Q: What is the target?

A: A bacterial haloacid dehalogenase, or possibly one domain of it.

Q: And the site?

A: A mostly helical surface, rich in charged side chains with hydrophobic patches among them.

Q: The target sequence is: MTLDKKYFNEVREELLGYAAKRRGVIKETGDAQHMAKKAIFAMQRDGTKEAGDLLLQAEKILLDLNVKNKKDPGIFEEGSYKAALEEYIEAYLFNQYLQKKTIGKLSKIKVDPDIFISGLCDVPGELLRYAIKSATEKKYEEVKRCRVAADEIIGELVDMNLTGYNRQKFDQAKQALNKLEQVLYEVSLRS

The starting design, a 63-residue minibinder, is: MLEEVFKKFLDALQERRFSSSSSSSSSSSSLPARAASAPRRNQFDDQMVQAFLALLRPERRRR

Structure prediction before any mutation:
């Protein structure tokens, strides 16, 4: 007998067991990310209650994942988990803005600063889209409020010496602010 | 109403953004779930801005 079949069976069982667990995590993170995206879509259409319900559902999935996988921290290094958390952060912070709350800390999920900044960098783009919608509805004070919030976000980010993925997101956030200023300028020429 | 038509256009753009992102939810950790979405967001932003500016410009065209 050239192979230790018992040992090879043990290796196989561990490998397949981990793969199944990983597939479950990827599915659940995909669901949370999907709900966060739907929440943002609802926010852009002034569907405040629907957005809040979707955020709570995404939050529940992410919290449950933390509890179920506390002893396997490698799960939290998965790209799908980080993407879901990033999308949830974006939705959460944009909802804070729409609720006229201070943009800041998440209430129930502890987030590494790196991922928090990734989500925050996408908020200026949502502010731009909301500002354009507000301008078509002649809600020019909301356009000004969007510009102020985006400007403050960029002001905080400029001193963080961002690199890599977050630097690319920061550069895009600056472009969103520039476009928002263009929208506000063009509105001012017609009012 | 032009405002209502434009708002439906914005909704359609946002739905395209949503649908495009959900197709990338297939499972690989090396997938560009984070990286690929950034270029698409910028493209939708550009489309929204240009559509808005076009909505405004017809009233400005004078001799």
């Amino acid at each position: 007998m050239t192979l230790d079949k018992k040992y090879f069976n043990e290796v196989r069982e561990e490998l397949l067991g981990y793969a199944a667990k990983r597939r479950g995590v990827i599915k659940e993170t995909g669901d949370a990310q999907h709900m966060a995206k739907k929440a943002i879509f609802a926010m852009q259409r002034d569907g405040t209650k629907e957005a809040g319900d979707l955020l709570l559902q995404a939050e529940k999935i992410l919290l449950d994942l933390n509890v179920k996988n506390k002893k396997d921290p490698g799960i939290f290094e998965e790209g799908s988990y980080k993407a879901a958390l990033e999308e949830y952060i974006e939705a959460y912070l944009f909802n804070q803005y729409l609720q006229k709350k201070t943009i800041g800390k998440l209430s129930k999920i502890k987030v590494d600063p790196d991922i928090f900044i990734s989500g925050l960098c996408d908020v200026p783009g949502e502010l731009l889209r909301y500002a354009i919608k507000s301008a078509t509805e002649k809600k020019y004070e909301e356009v000004k409020r969007c510009r102020v919030a985006a400007d403050e976000i960029i002001g905080e980010l400029v001193d963080m010496n961002l690199t890599g993925y977050n630097r690319q997101k920061f550069d895009q956030a600056k472009q969103a602010l520039n476009k928002l200023e263009q929208v506000l300028y063009e509105v001012s020429l017609r009012s | 109403m032009l405002e209502e038509v434009f708002k439906k256009f914005l909704d359609a753009l946002q739905e395209r953004r949503f649908s495009s992102s959900s197709s990338s939810s297939s499972s690989s950790s090396s997938l560009p779930a984070r990286a690929a979405s950034a270029p698409r967001r910028n493209q939708f932003d550009d489309q929204m801005v240009q559509a808005f500016l076009a909505l405004l410009r017809p009233e400005r065209r004078r001799r």

What do the outcomes rest on?

A: Both the structures and the judgments of their interfaces are computed, and nothing is measured. Each round is compared with the baseline, the best design so far. Substitutions are always in the binder.

Q: What does F6P do?

A: F6, in the first helix, rests against the target's I132 and T136. The predicted effect is negative, and the baseline stays. The model cannot place this variant confidently, probably because proline both removes the aromatic contact and disrupts the helix.

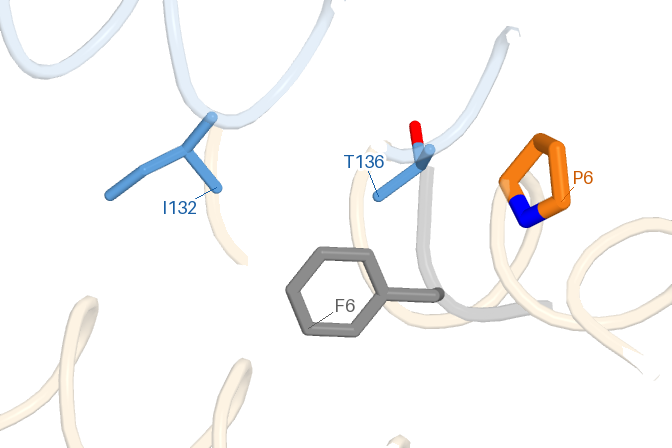
F6P overlaid on the earlier design's pose near target I132 and T136, with the old side chain gray, the new one orange and target residues blue. Only one of the repeated predictions is pictured each time, with dashes for its possible hydrogen bonds; the text counts only contacts that most of the models share.

Q: How about K7H/P39R/D45W?

A: K7 forms a salt bridge with target E137. In the second helix, P39 grazes target Q172, while D45 touches L128 and pairs with R129. Predicted affinity decreases, so none is kept. No reliable pose emerges. Removing salt bridges and adding a bulky tryptophan could both hurt, but their effects cannot be separated.

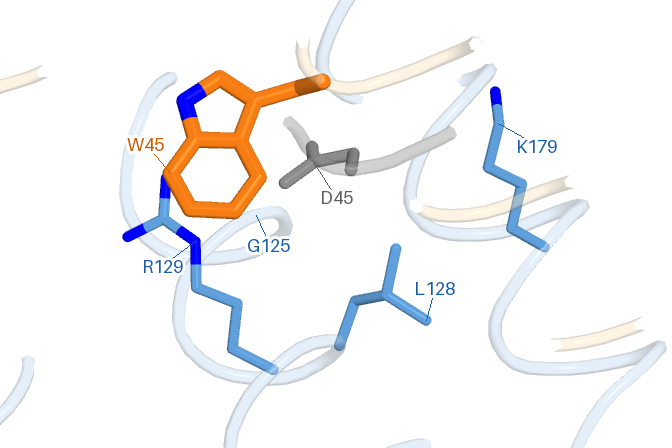
D45W with target G125, L128, R129 and K179.

Q: And S21T/A35R/A38I?

A: S21, in the first helix, hydrogen-bonds to target K37. A35 and A38, in the second, only brush target Y165 and Q172, respectively. Predicted affinity increases, and this becomes the baseline. T21 lies against target K37, R35 against Y165, and I38 across Y165, Q168, K169 and Q172. Larger side chains plausibly fill space the alanines leave empty, though the credit belongs to the set.

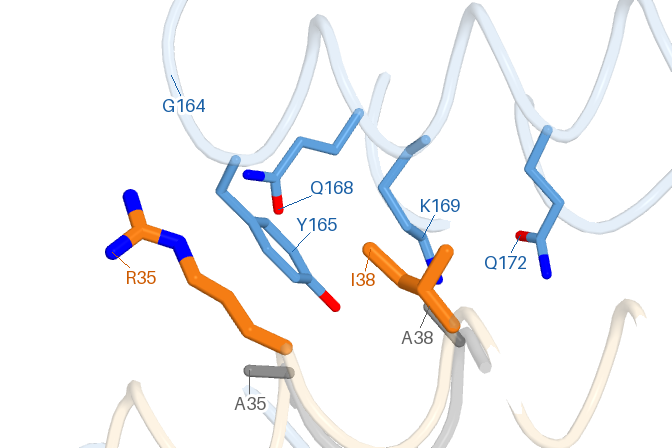
A38I and A35R with target Y165, Q168, K169 and Q172.

Q: What happens with L56Q?

A: L56, at the end of the second helix, packs against target R190 and makes a backbone hydrogen bond with it. By the model, the variant is less likely to bind, and leucine stays. Glutamine adds a hydrogen bond to R190 but gives up the packing, suggesting that hydrophobic contact matters more here.

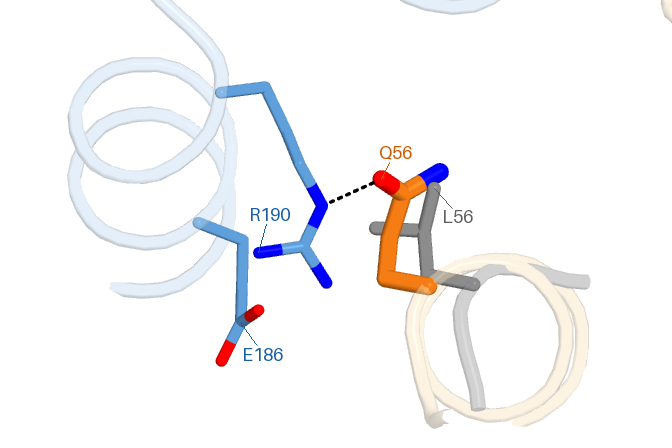
L56Q with target E186 and R190.

Q: What about R41N/M48E/L53N?

A: All lie in the second helix. R41 forms salt bridges with target E87, E90 and D122, M48 leans on R129 and I132, and L53 on E186. The predicted effect is strongly negative, leaving the baseline unchanged. The pose becomes uncertain, perhaps because the acidic cluster loses its partner just as hydrophobic contacts turn polar.

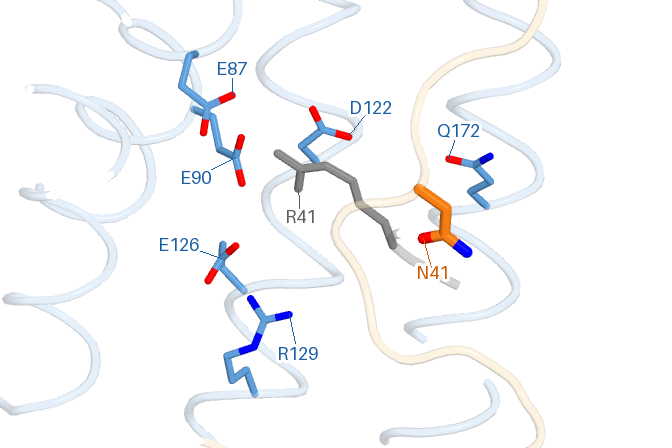
R41N with target E87, E90, D122, E126, R129 and Q172.

Q: How does K7A/L53I/R63Q fare?

A: K7 pairs with target E137 and L53 touches E186, while R63, at the tail's tip, skims L189 and R190. Predicted affinity decreases, and the set is dropped. I53 additionally reaches target Q182, but A7 and Q63 make no lasting contact. The missing salt bridge may contribute, as may contacts lost around target Y165 and Q172.

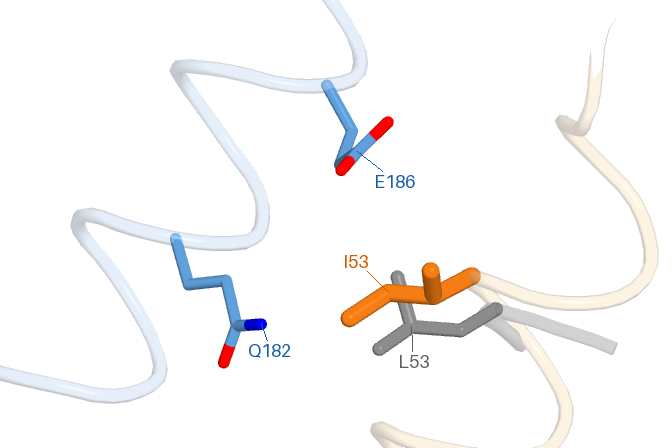
L53I with target Q182 and E186.

Q: And E3K/R17E/L53I?

A: In the first helix, E3 grazes target T136 and K138, while R17 pairs with E126 but sits near the like-charged R129. L53 again starts against target E186. The predicted effect is positive, and all three enter the baseline.

The pose shifts: K3 meets target T136 and E137, E17 pairs with K37 and touches F41, and I53 adds Q182, while binder K7 leaves target E137. Better charge matching is a plausible cause. L53I appears in a losing set too, so its own value is unclear.

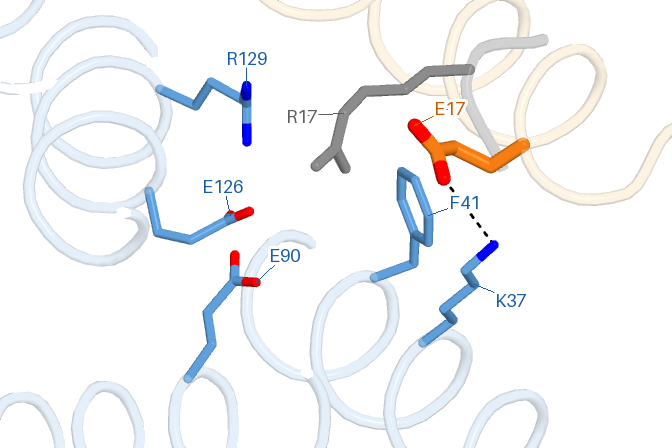
R17E with target K37, F41, E90, E126 and R129.

Q: What does S29N do?

A: S29, in the loop between the helices, has no persistent target contact. The predicted effect is neutral, so serine remains. Asparagine finds no steady partner either, which probably explains the indifference.

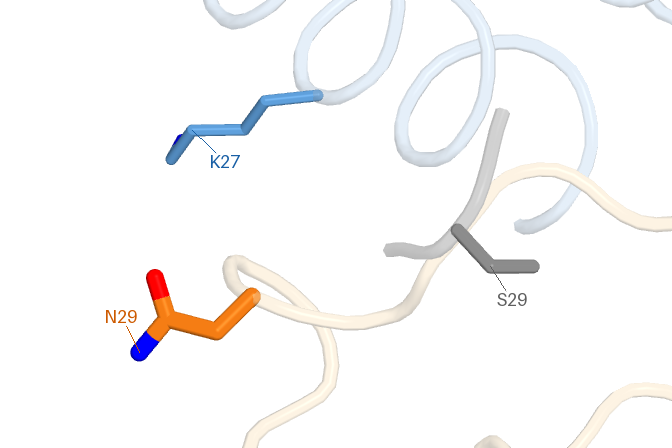
S29N near target K27, with the old binder overlaid on the new pose.

Q: How about Q14Y/E17A/V49W?

A: In the first helix, Q14 and E17 both touch target F41, with Q14 hydrogen-bonding to R45 and E17 pairing with K37. V49, in the second, nestles among target L128, K179 and V183. Predicted affinity decreases sharply, and the baseline holds. No dependable pose is found. Tryptophan may crowd valine's space, and alanine cannot form the salt bridge, but neither is tested alone.

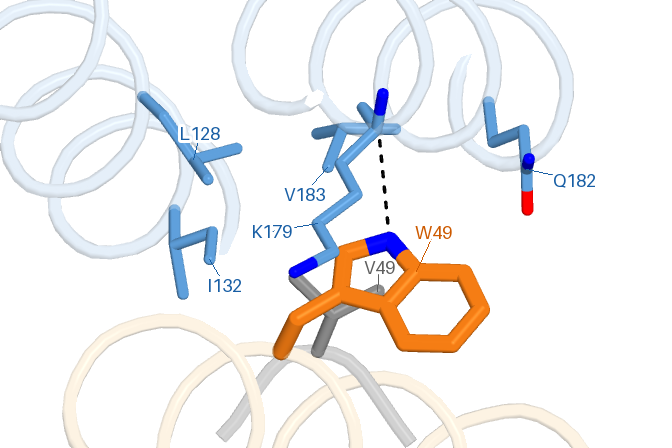
V49W with target L128, I132, K179, Q182 and V183.

Q: What about L2Y/D11S/R57H?

A: In the first helix, L2 touches target T136 and D11 pairs with R45. R57, in the tail, pairs with target E186. The model rates this less likely to bind, so it is set aside. Y2 still touches target T136, S11 hardly reaches R45, and H57 hydrogen-bonds to E186 and rests on R190. These contacts apparently fail to replace the salt bridges.

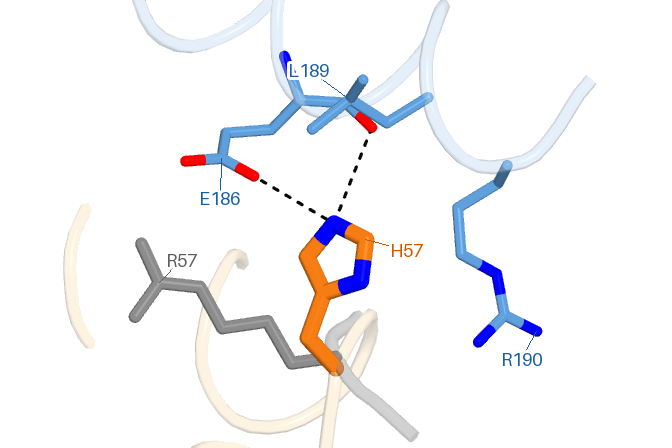
R57H with target E186, L189 and R190.

Q: And K3H/E17N/R41Y?

A: K3 lies against target T136 and E137, E17 pairs with K37, and R41 with E87 and E90. The predicted effect is heavily negative, and nothing carries forward. In a shifted pose, H3 hydrogen-bonds to target T136, N17 keeps only F41, and Y41 lies against R129. Binder R34 also loses target E86. Losing charge pairs on both helices is the likely cost.

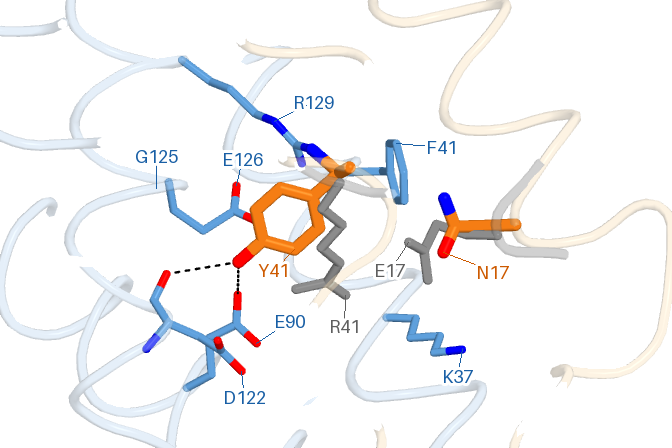
R41Y and E17N with target K37, F41, E90, D122, E126 and R129.

Q: What happens with F18L/V49T/L56F?

A: F18, in the first helix, covers target H34, K37, K38 and F41. V49 touches target L128, K179 and V183, and L56 touches E186, V187 and R190. This design is more likely to bind, by the model, and becomes the baseline.

L18 lets go of target F41 and T49 retains only K179, but F56 extends to Y140. Binder S20 also gains a hydrogen bond to target K37. Broader hydrophobic packing at 56 would fit glutamine's earlier result, although F56 is not isolated.

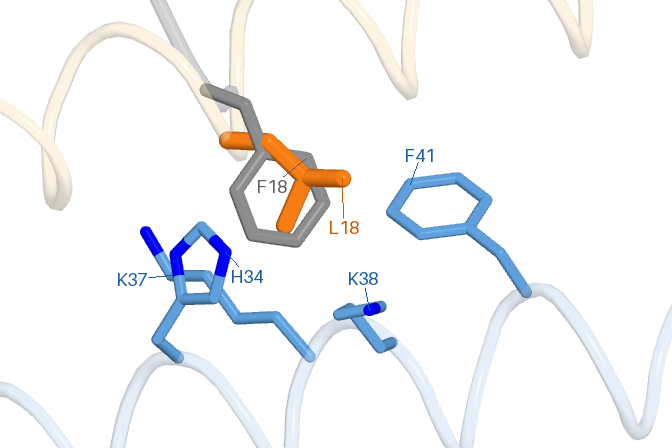
F18L with target H34, K37, K38 and F41.

Q: How does N42G/D45N/M48L fare?

A: Midway along the second helix, N42 hydrogen-bonds to target Q172, Q175 and K179, D45 pairs with R129, and M48 touches R129 and I132. Predicted affinity is essentially unchanged, so the baseline stands. G42 loses those bonds, N45 hydrogen-bonds to target R129, and L48 keeps methionine's partners. New contacts from binder S29, L31 and R35 may offset the losses.

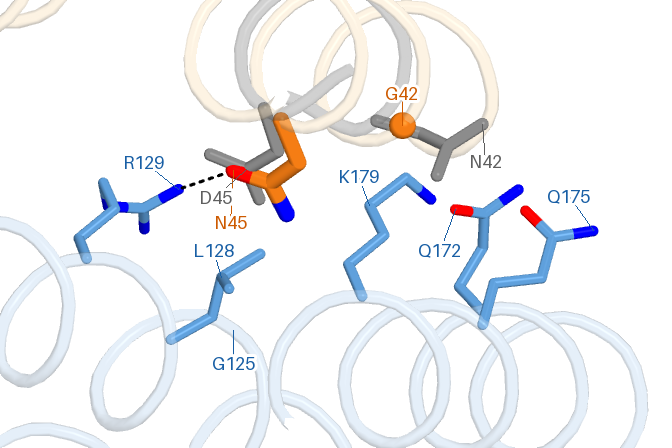
D45N and N42G with target L128, R129, Q172, Q175 and K179.

Q: What about P39R alone?

A: P39, within the second helix, has no steady target contact in this baseline. Predicted affinity increases, and R39 is kept. It only grazes target Q168, so direct contact explains little. Removing proline may regularize the helix, and binder T21, S29 and L31 gain contacts with target H34, S80 and Y165, respectively. Its earlier failure may therefore reflect the accompanying substitutions or the different baseline.

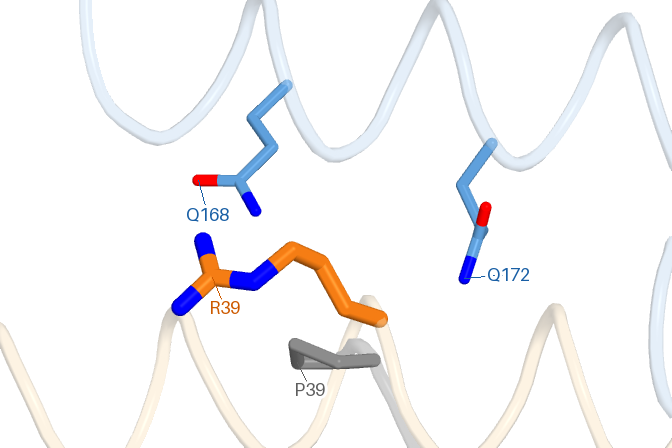
P39R with target Q168 and Q172.

Q: And Q14D?

A: Q14 rests on target F41 and hydrogen-bonds to R45. The predicted effect is negative, so glutamine stays. D14 still touches F41 but makes no bond to R45, despite their opposite charges, perhaps because it is too short. Binder L10 and L13 also lose contact with target F41.

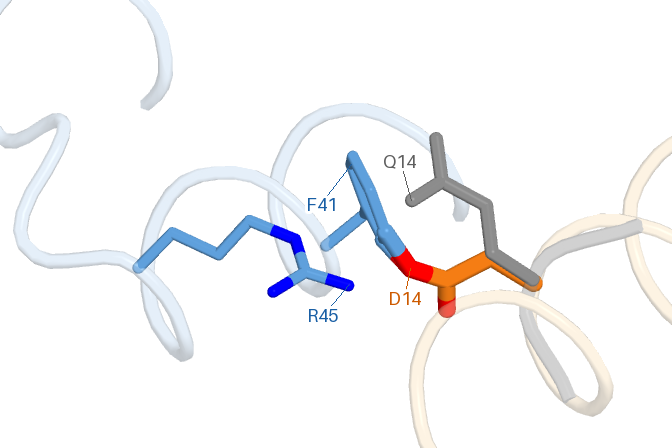
Q14D with target F41 and R45.

Q: What does K3Q/E17Y/R60W do?

A: K3 touches target T136 and E137, and E17 pairs with K37. R60, in the tail, pairs with target E186 and touches L189. Predicted affinity decreases, and the baseline is retained. Q3 keeps its neighbors and hydrogen-bonds to the backbone of target T136. Y17 stays on target F41 without the salt bridge, and W60 has no stable partner. The lost charge pairs again seem the likeliest cause.

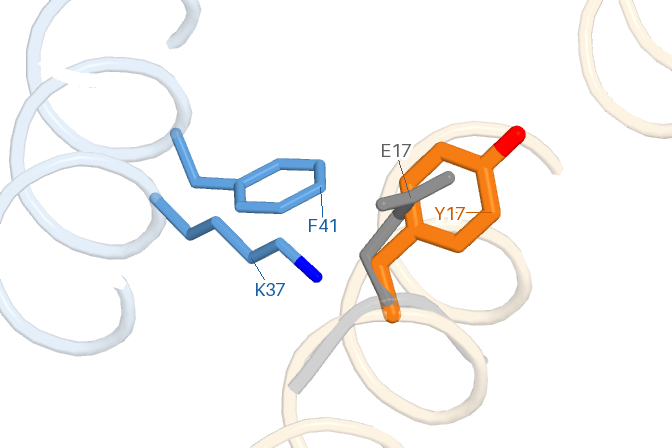
E17Y with target K37 and F41.

Q: Which design is best overall?

A: The one carrying E3K/R17E/F18L/S21T/A35R/A38I/P39R/V49T/L53I/L56F. It has a confidently modelled interface and is predicted to be far more likely to bind than the start.

Its sequence is: MLKEVFKKFLDALQERELSSTSSSSSSSSSLPARRASIRRRNQFDDQMTQAFIALFRPERRRR

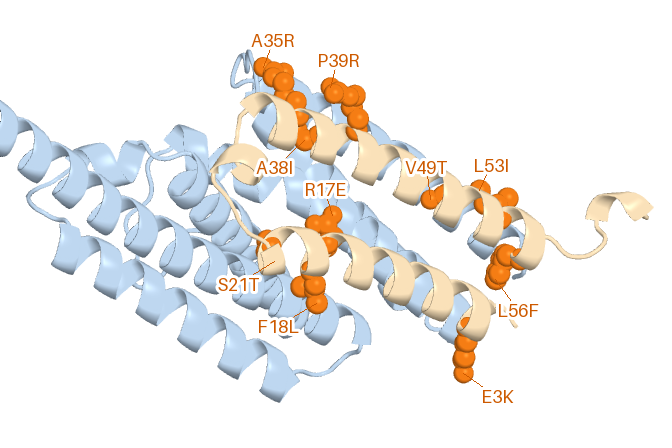
The final complex, with the target pale blue, the binder pale orange and side chains that differ from the start as orange spheres.

Q: What does this target want from a binder?

A: The predictions favor hydrophobic packing along both helices: binder F6, M48 and F52 around target I132, L10 and L13 on F41, I38 by Y165, and F56 by Y140 and V187. They also favor matched charges: binder R41 at target E87, E90 and D122, R34 at E86, D11 at R45, E17 at K37, and R57 and R60 at E186. Much of this rests on modelled contacts and combined substitutions.

Single substitutions argue most clearly against proline at binder positions 6 and 39, glutamine at 56, and aspartate in place of Q14. More tentatively, the predictions disfavor tryptophan at 45 or 49, and uncharged residues at 17 or 41.